The binder, an antibody Fv, covered a largely helical surface of a DUF2023 domain-containing protein, where charged and hydrophobic side chains lay side by side.

Target: MQILLHHVYEYNKGLRSLVLHTMSSNERFKTEELLTRKGISYSLQYVNSNKINVFFGKEQCIKIIKSFGEKSLSNFTDEEDFILGVMLGYDRTQQCDRYIKRKGLDPKFIEKKQIS

Starting design: VH: EVQLQQSGPELVQPGASVKISCKTSGYTPKILSFHWVKQSHGKSLEWIGGIYYKSGETSYKQSFKDKATLTVDKSSSTAYMELNSLTSEDSAVYYCATGLKAYWGQGTLVTVSA VL: DILLTQSPAILSVSPGERVSFSCRASQSVDIDLHWFQQRINGSPRLLIEYASIRLSGIPSRFSGSGSGTDFTLTINSVESEDIADYYCQQGYSEVTTFGSGTKLEIK

Predicted complex (target, then binder):
Amino acid sequence: MQILLHHVYEYNKGLRSLVLHTMSSNERFKTEELLTRKGISYSLQYVNSNKINVFFGKEQCIKIIKSFGEKSLSNFTDEEDFILGVMLGYDRTQQCDRYIKRKGLDPKFIEKKQIS
Amino acid sequence: EVQLQQSGPELVQPGASVKISCKTSGYTPKILSFHWVKQSHGKSLEWIGGIYYKSGETSYKQSFKDKATLTVDKSSSTAYMELNSLTSEDSAVYYCATGLKAYWGQGTLVTVSA
Amino acid sequence: DILLTQSPAILSVSPGERVSFSCRASQSVDIDLHWFQQRINGSPRLLIEYASIRLSGIPSRFSGSGSGTDFTLTINSVESEDIADYYCQQGYSEVTTFGSGTKLEIK
């Protein structure tokens, strides 16, 4: 709860548009109650029986996260992964490089298929 | 602003049952759960249990599992608590509250007469 | 169950004085400790959540501090409207519990 409350404080100051916080599933109910009372849009996903991922932030960002469906972060498509990174405020050039690598747009990978 | 209105006071005989209502007014999407709290005269507050508004899932303090039954009516935005097999020890003021106890009803006095 | 011990049972102070309420938990509740006010014939009113976060509409003279087992509610300049019982409540365990309360009286 303490780390979550710090993230909420930062969000309320306008420093972030979307926050992703991994926390104990035992605190799911308290988290939902807090975010709902504060009028903050959110989406929750279980990582496993003991851990949850909490996405919270601007309604537009949460609508996009919900559009990806119920699946783990490791199962995000290359496009979904890119969109998430941008919304979280990560460096755009690094996100572009990450997308190029995940999508296989590196000329080195393409050229290796030509030899017979 | 969320406001909780509870049903009026009850005077009942031992062995009877009573059902207390807690109706919300204001913006209902901010209500995820209702909680019930007992306060005997001159004593502290004791949590009875809670109910999730949308799913109807309940959680009870062990000592109240056979005493209290919590329900919700989504169409009227009303939470209910039924107390059964009443004894003089059940005489108290009963409050409903929202999750994290940020909003409280006015309380319902239950008096179990001999 | 987690026992919350409030001390003293009664505080008697003059208007304008600083007053502190103590709540001690039988085991750590991290920061999951909350403070309520209950005026005579009134419902409980949440003042402070998570040890130190004041709810909207609560006067700035109220503040909270602590973590783990020792918590304090402070009113830095008591007013006559503050006459009430004050309770702490922990939400750390599945079974939430309240303290025994401290009554604030104004001389």

Numbering ran sequentially along each chain; binder residues are marked VH or VL, and unmarked residues are the target's. All structures and effects on binding were computed rather than measured. Each step modified the reference, the best design so far, which was initially the starting design.

Step 1 combined VH L32E, H35V and Y52F. The leucine had packed against E32, E33 and T36 and the tyrosine against F29, while the histidine had no steady contact. This form was predicted to perform far worse than the reference. No reliable pose emerged, perhaps because the new carboxylate faced two target glutamates.

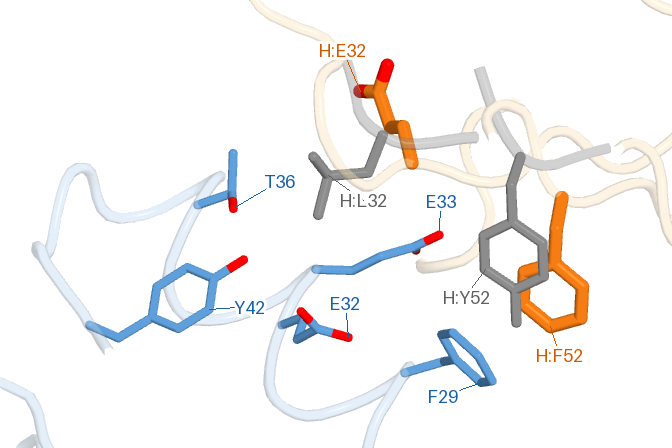
VH L32E and Y52F near F29, E32, E33 and T36, with old side chains gray, new ones orange and target residues blue. The close-ups each come from a single predicted structure, whose polar contacts are dashed; the description keeps to bonds found in a majority of the models.

Step 2 introduced VH K30P, G99L and A102G. The lysine had grazed T36 and R37, the glycine had grazed E33, and the alanine had rested on R37. The computed verdict was favorable, and this became the reference. VH L99 packed against E33, T36 and R37 and made backbone hydrogen bonds to E33 and R37, while VH L100 gained contact with K30. VH P30 only brushed T36, and VH G102 only brushed R37. Leucine plausibly filled space that glycine had left empty, although its contribution was not isolated.

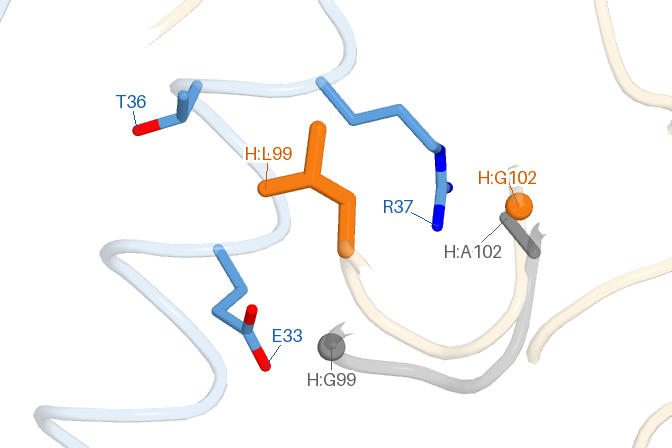
VH G99L and A102G beside E33, T36 and R37.

Step 3 made VH S33D with VL G91D and Y92F. The serine had hydrogen-bonded to E33, the glycine's backbone had bonded to K30, and the tyrosine had skimmed K30. Predicted affinity fell below that of the reference. The pose changed: both aspartates met Y9, and the phenylalanine had no steady partner. Repulsion between VH D33 and E33 may have encouraged the move.

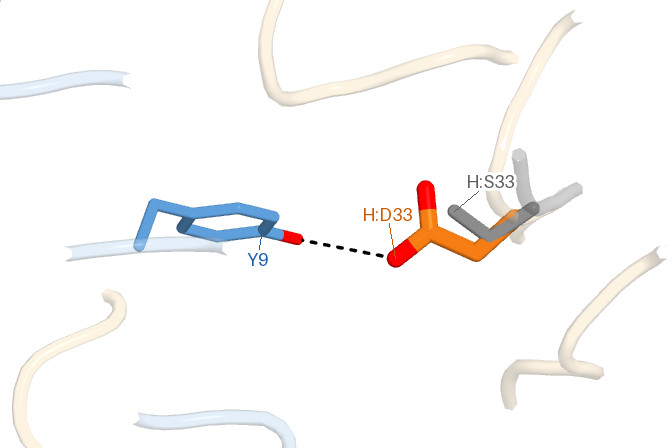
VH S33D near Y9, with the old binder overlaid on the new pose.

Step 4 joined VH L99Q and L100K with VL I53S. VH L99 had covered E33, T36 and R37, VH L100 had lain against K30, E33 and L34, and the isoleucine had touched L5. The modelled result was much looser binding, without a dependable pose. Three polar replacements probably sacrificed hydrophobic packing.

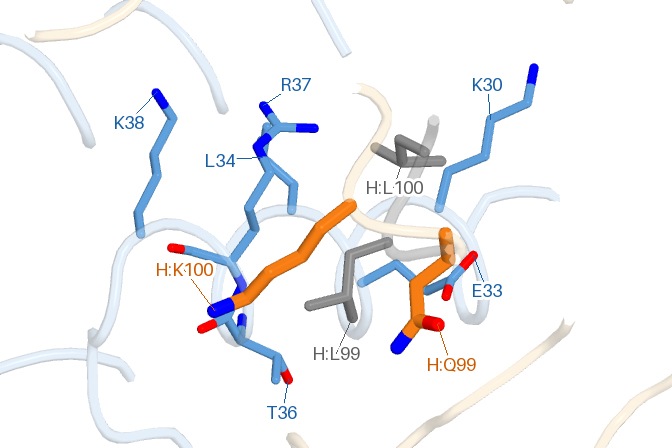
VH L99Q and L100K overlaid on the earlier pose, near K30, E33, L34 and R37.

Step 5 tested VH Y52N with VL E49S and Y50R. The VH tyrosine had packed on F29, the framework glutamate had formed salt bridges with R37 and K38, and the VL tyrosine had covered M1 and L5. This form was expected to bind far less well than the reference. Its placement was uncertain, possibly because two aromatic rings and a complementary charge disappeared together.

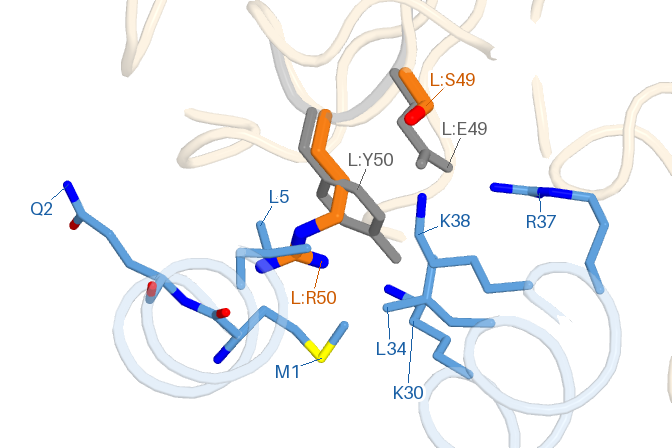
VL Y50R and E49S overlaid on the earlier pose, near M1, L5, R37 and K38.

Step 6 paired VH L100I with VL D32E. The leucine had contacted K30, E33 and L34, and the aspartate had formed a salt bridge with K30. The computed call was strongly unfavorable, and no convincing pose was found. Both substitutions preserved chemical character, suggesting that branching or length mattered around K30.

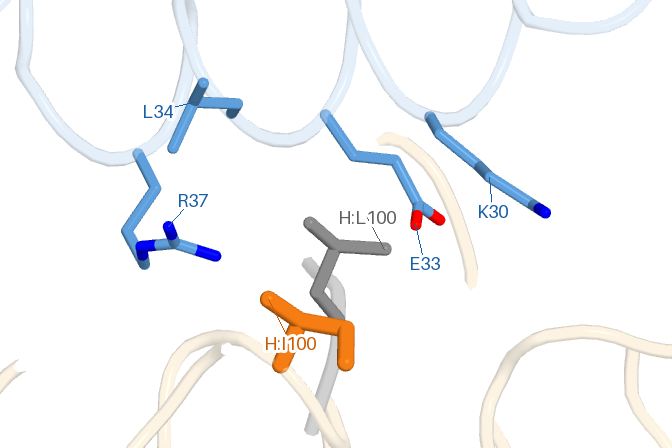
VH L100I beside K30, E33, L34 and R37.

Step 7 introduced VH L99H and Y103Q. Both original residues had packed on R37, the leucine also on E33 and T36. Predicted affinity dropped far below that of the reference. Histidine kept only the packing on E33, losing the backbone bonds, and glutamine made no steady contact. VH P29 also lost T36, VH S33 its bond to E33, and VH L100 its contact with K30. Poorer packing around R37 may have unsettled the neighboring loops.

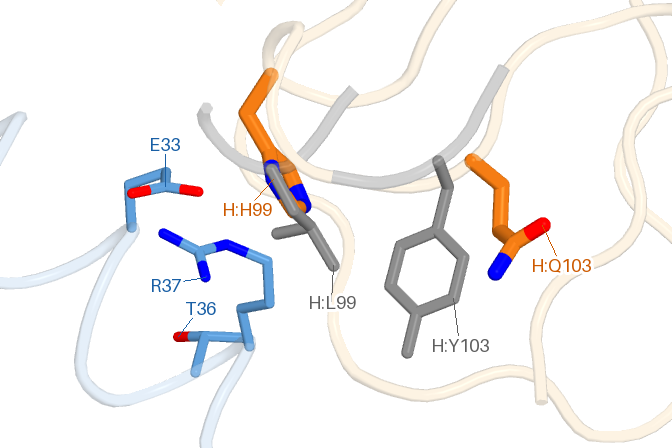
VH L99H and Y103Q near E33, T36 and R37.

Step 8 combined VH P29T, L99F and L100N. The proline had rested on T36, and the leucines had together spanned K30, E33, L34, T36 and R37. Much weaker binding was predicted, with no trustworthy pose. Phenylalanine may have fitted poorly, and asparagine offered less nonpolar surface toward L34.

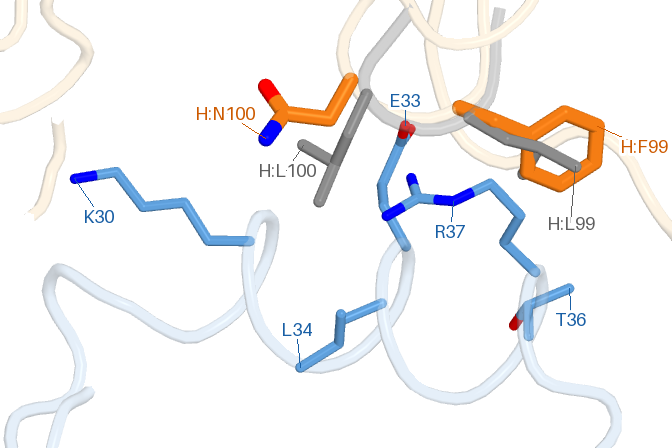
VH L99F and L100N near K30, E33, L34, T36 and R37.

Step 9 made VL Y50R and G91E. The tyrosine had lain against M1 and L5, and the glycine's backbone had bonded to K30. In the model, this form fared far worse than the reference and had no settled pose. As in step 5, arginine may have been a poor partner for the hydrophobic patch.

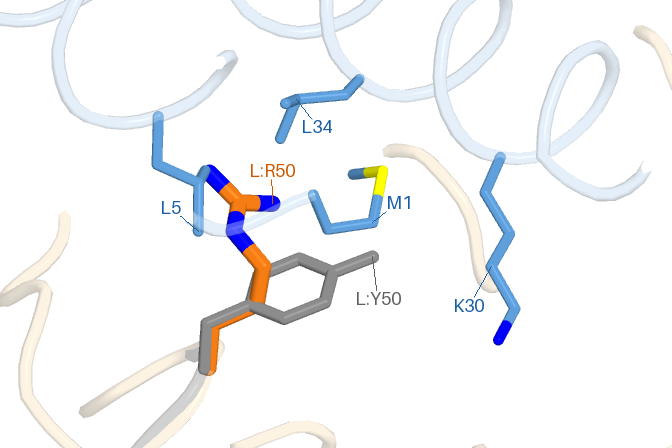
VL Y50R overlaid on the earlier pose, near M1, L5, K30 and L34.

Step 10 brought together VH L32F, VH Y52W and VL D32E. The old residues had respectively packed on E32 and E33, packed on F29, and paired with K30. The predicted effect on binding was strongly unfavorable, and the complex could not be modelled reliably. All three side chains grew, so crowding was a possible cause.

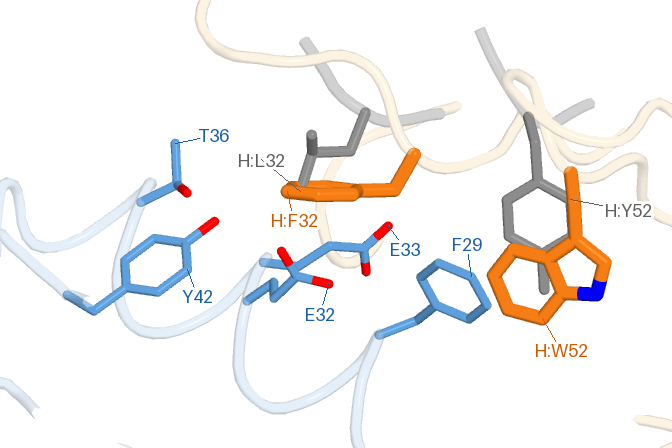
VH L32F and Y52W near F29, E32, E33 and T36.

Step 11 tested VH P29Y and S33K with VL I53P. The proline had touched T36, the serine had bonded to E33, and the isoleucine had packed on L5. Computed affinity was greatly diminished, and no credible pose remained. Lysine could in principle have paired with E33, but its length, or moving prolines in and out of the loops, may have disturbed the fit.

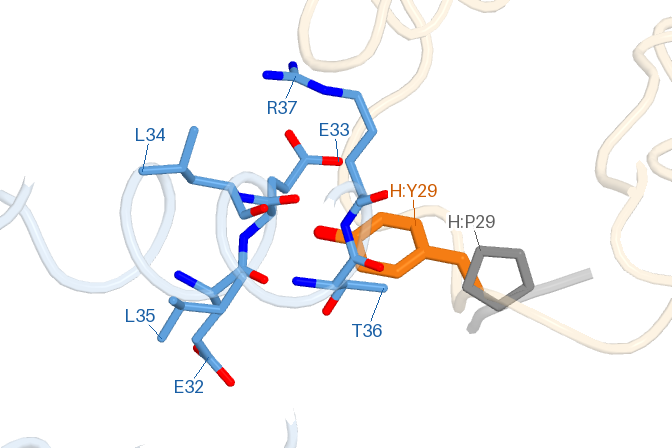
VH P29Y overlaid on the earlier pose, near E33, T36 and R37.

Step 12 introduced VH I31V and K101F, at positions that had no steady target contact. Much tighter binding was predicted, and this became the reference. Neither new residue engaged the target, but VH P29 gained packing on R37, and VH P30 and VH L32 on T36. The substitutions may have acted indirectly by reshaping the CDR-H1 and CDR-H3 loops.

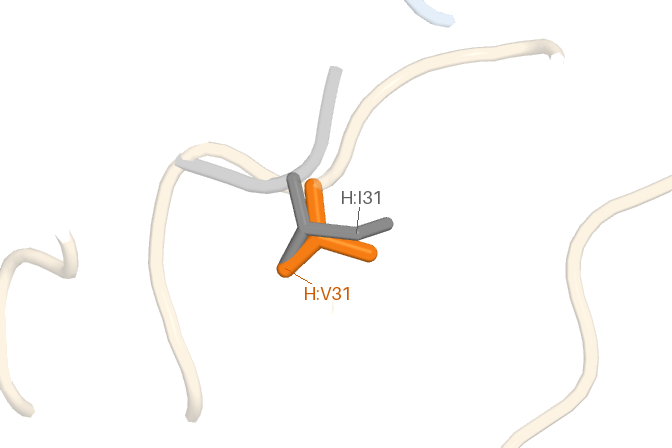
VH I31V, with no target residue close enough to be drawn.

Step 13 paired VL G91E and Y92N. The glycine had made a backbone bond to K30, which the tyrosine had touched lightly. This form was predicted to perform worse than the reference. Both interactions survived, and VH L100 even gained a backbone bond to E33, so the contacts did not explain the decline.

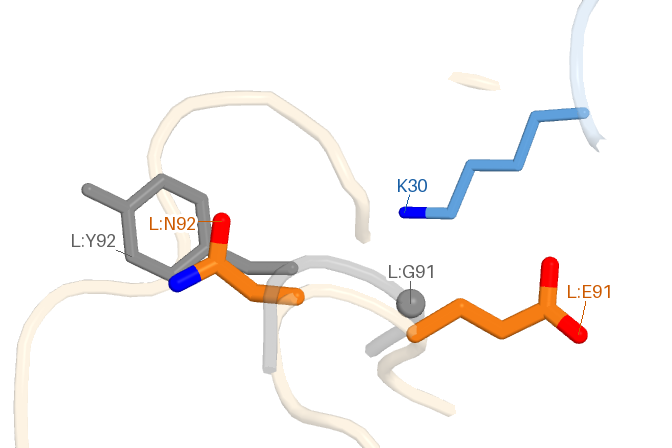
VL G91E and Y92N beside K30.

Step 14 combined VH P30N and L99I with VL D32E. The proline had packed on T36, the leucine had engaged E33, T36 and R37, and the aspartate had paired with K30. The computed assessment was strongly unfavorable. Asparagine lost T36, and isoleucine held only R37. Glutamate kept the salt bridge but approached the like charge of E27. VH Y27 reached T36, but VH P29 and VH L32 lost it, and VH P29 also left R37. Thinner packing and repulsion probably both contributed.

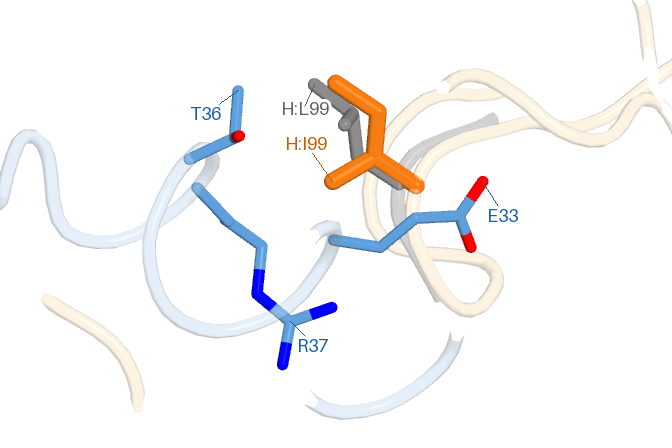
VH L99I near E33, T36 and R37.

Step 15 made VH P29Q and P30T with VL Y50I. Both prolines had packed on T36, the first also on R37, and the tyrosine had covered M1 and L5. Predicted affinity was far lower than in the reference. Threonine retained T36, but glutamine had no steady contact, isoleucine reached only L5, and VH L32 lost T36. The prolines may have held CDR-H1 in shape, and isoleucine apparently lacked the ring's reach.

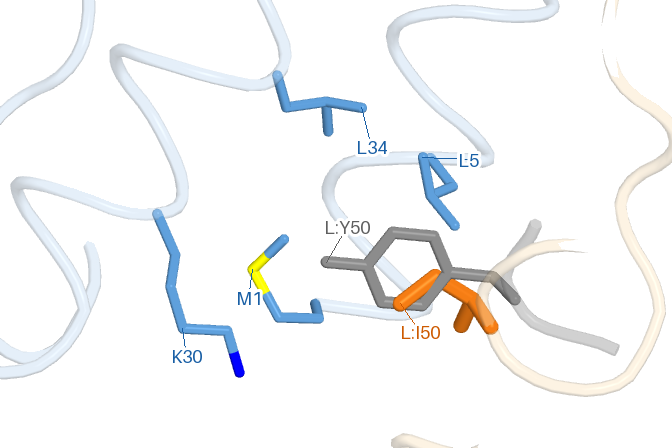
VL Y50I near M1, L5, K30 and L34.

Step 16 joined VH P30T and L99H. The proline had rested on T36, and the leucine on E33, T36 and R37. The expected result was much looser binding, with no well-defined pose. As in step 7, histidine may have been unable to reproduce leucine's fit.

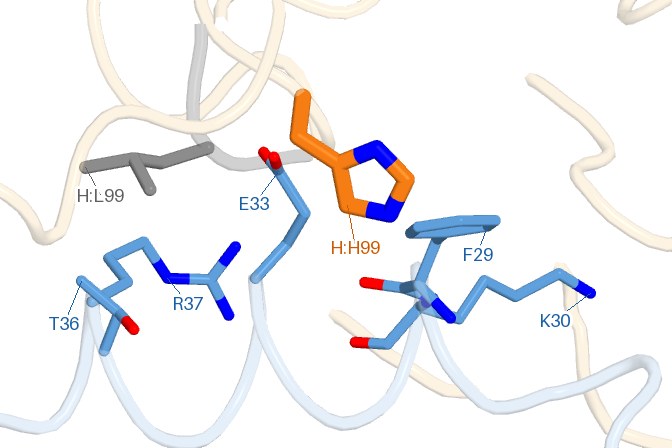
VH L99H overlaid on the earlier pose, near E33, T36 and R37.

The best design came from step 12 and carried VH K30P, I31V, G99L, K101F and A102G. Its interface was modelled with confidence, and it was predicted to bind far better than the starting design.

Final design: VH: EVQLQQSGPELVQPGASVKISCKTSGYTPPVLSFHWVKQSHGKSLEWIGGIYYKSGETSYKQSFKDKATLTVDKSSSTAYMELNSLTSEDSAVYYCATLLFGYWGQGTLVTVSA VL: DILLTQSPAILSVSPGERVSFSCRASQSVDIDLHWFQQRINGSPRLLIEYASIRLSGIPSRFSGSGSGTDFTLTINSVESEDIADYYCQQGYSEVTTFGSGTKLEIK

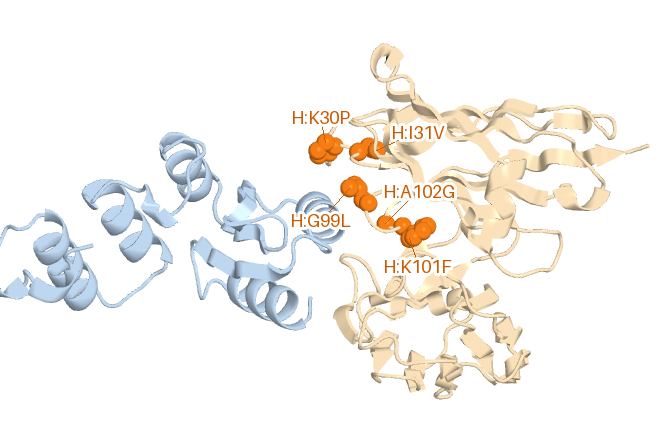
The final complex, with the target pale blue, the binder pale orange and side chains that differ from the start as orange spheres.

Because substitutions always came in groups, preferences at single positions remained inferences. The predictions favored close nonpolar packing along the helix bearing E33, T36 and R37, with leucines at VH 32, 99 and 100 and prolines at VH 29 and 30, supported by VH V31 and F101 away from the contact surface. They favored tyrosines at VH 52 for F29, VH 103 for R37 and VL 50 for M1 and L5, with VL I53 also on L5. The preferred polar partners were VH S33 for E33, VL D32 and the VL G91 backbone for K30, and VL E49 for R37 and K38. They argued against acids facing the target's glutamates, polar or charged replacements on hydrophobic patches, and even conservative changes of length or branching at closely fitted positions.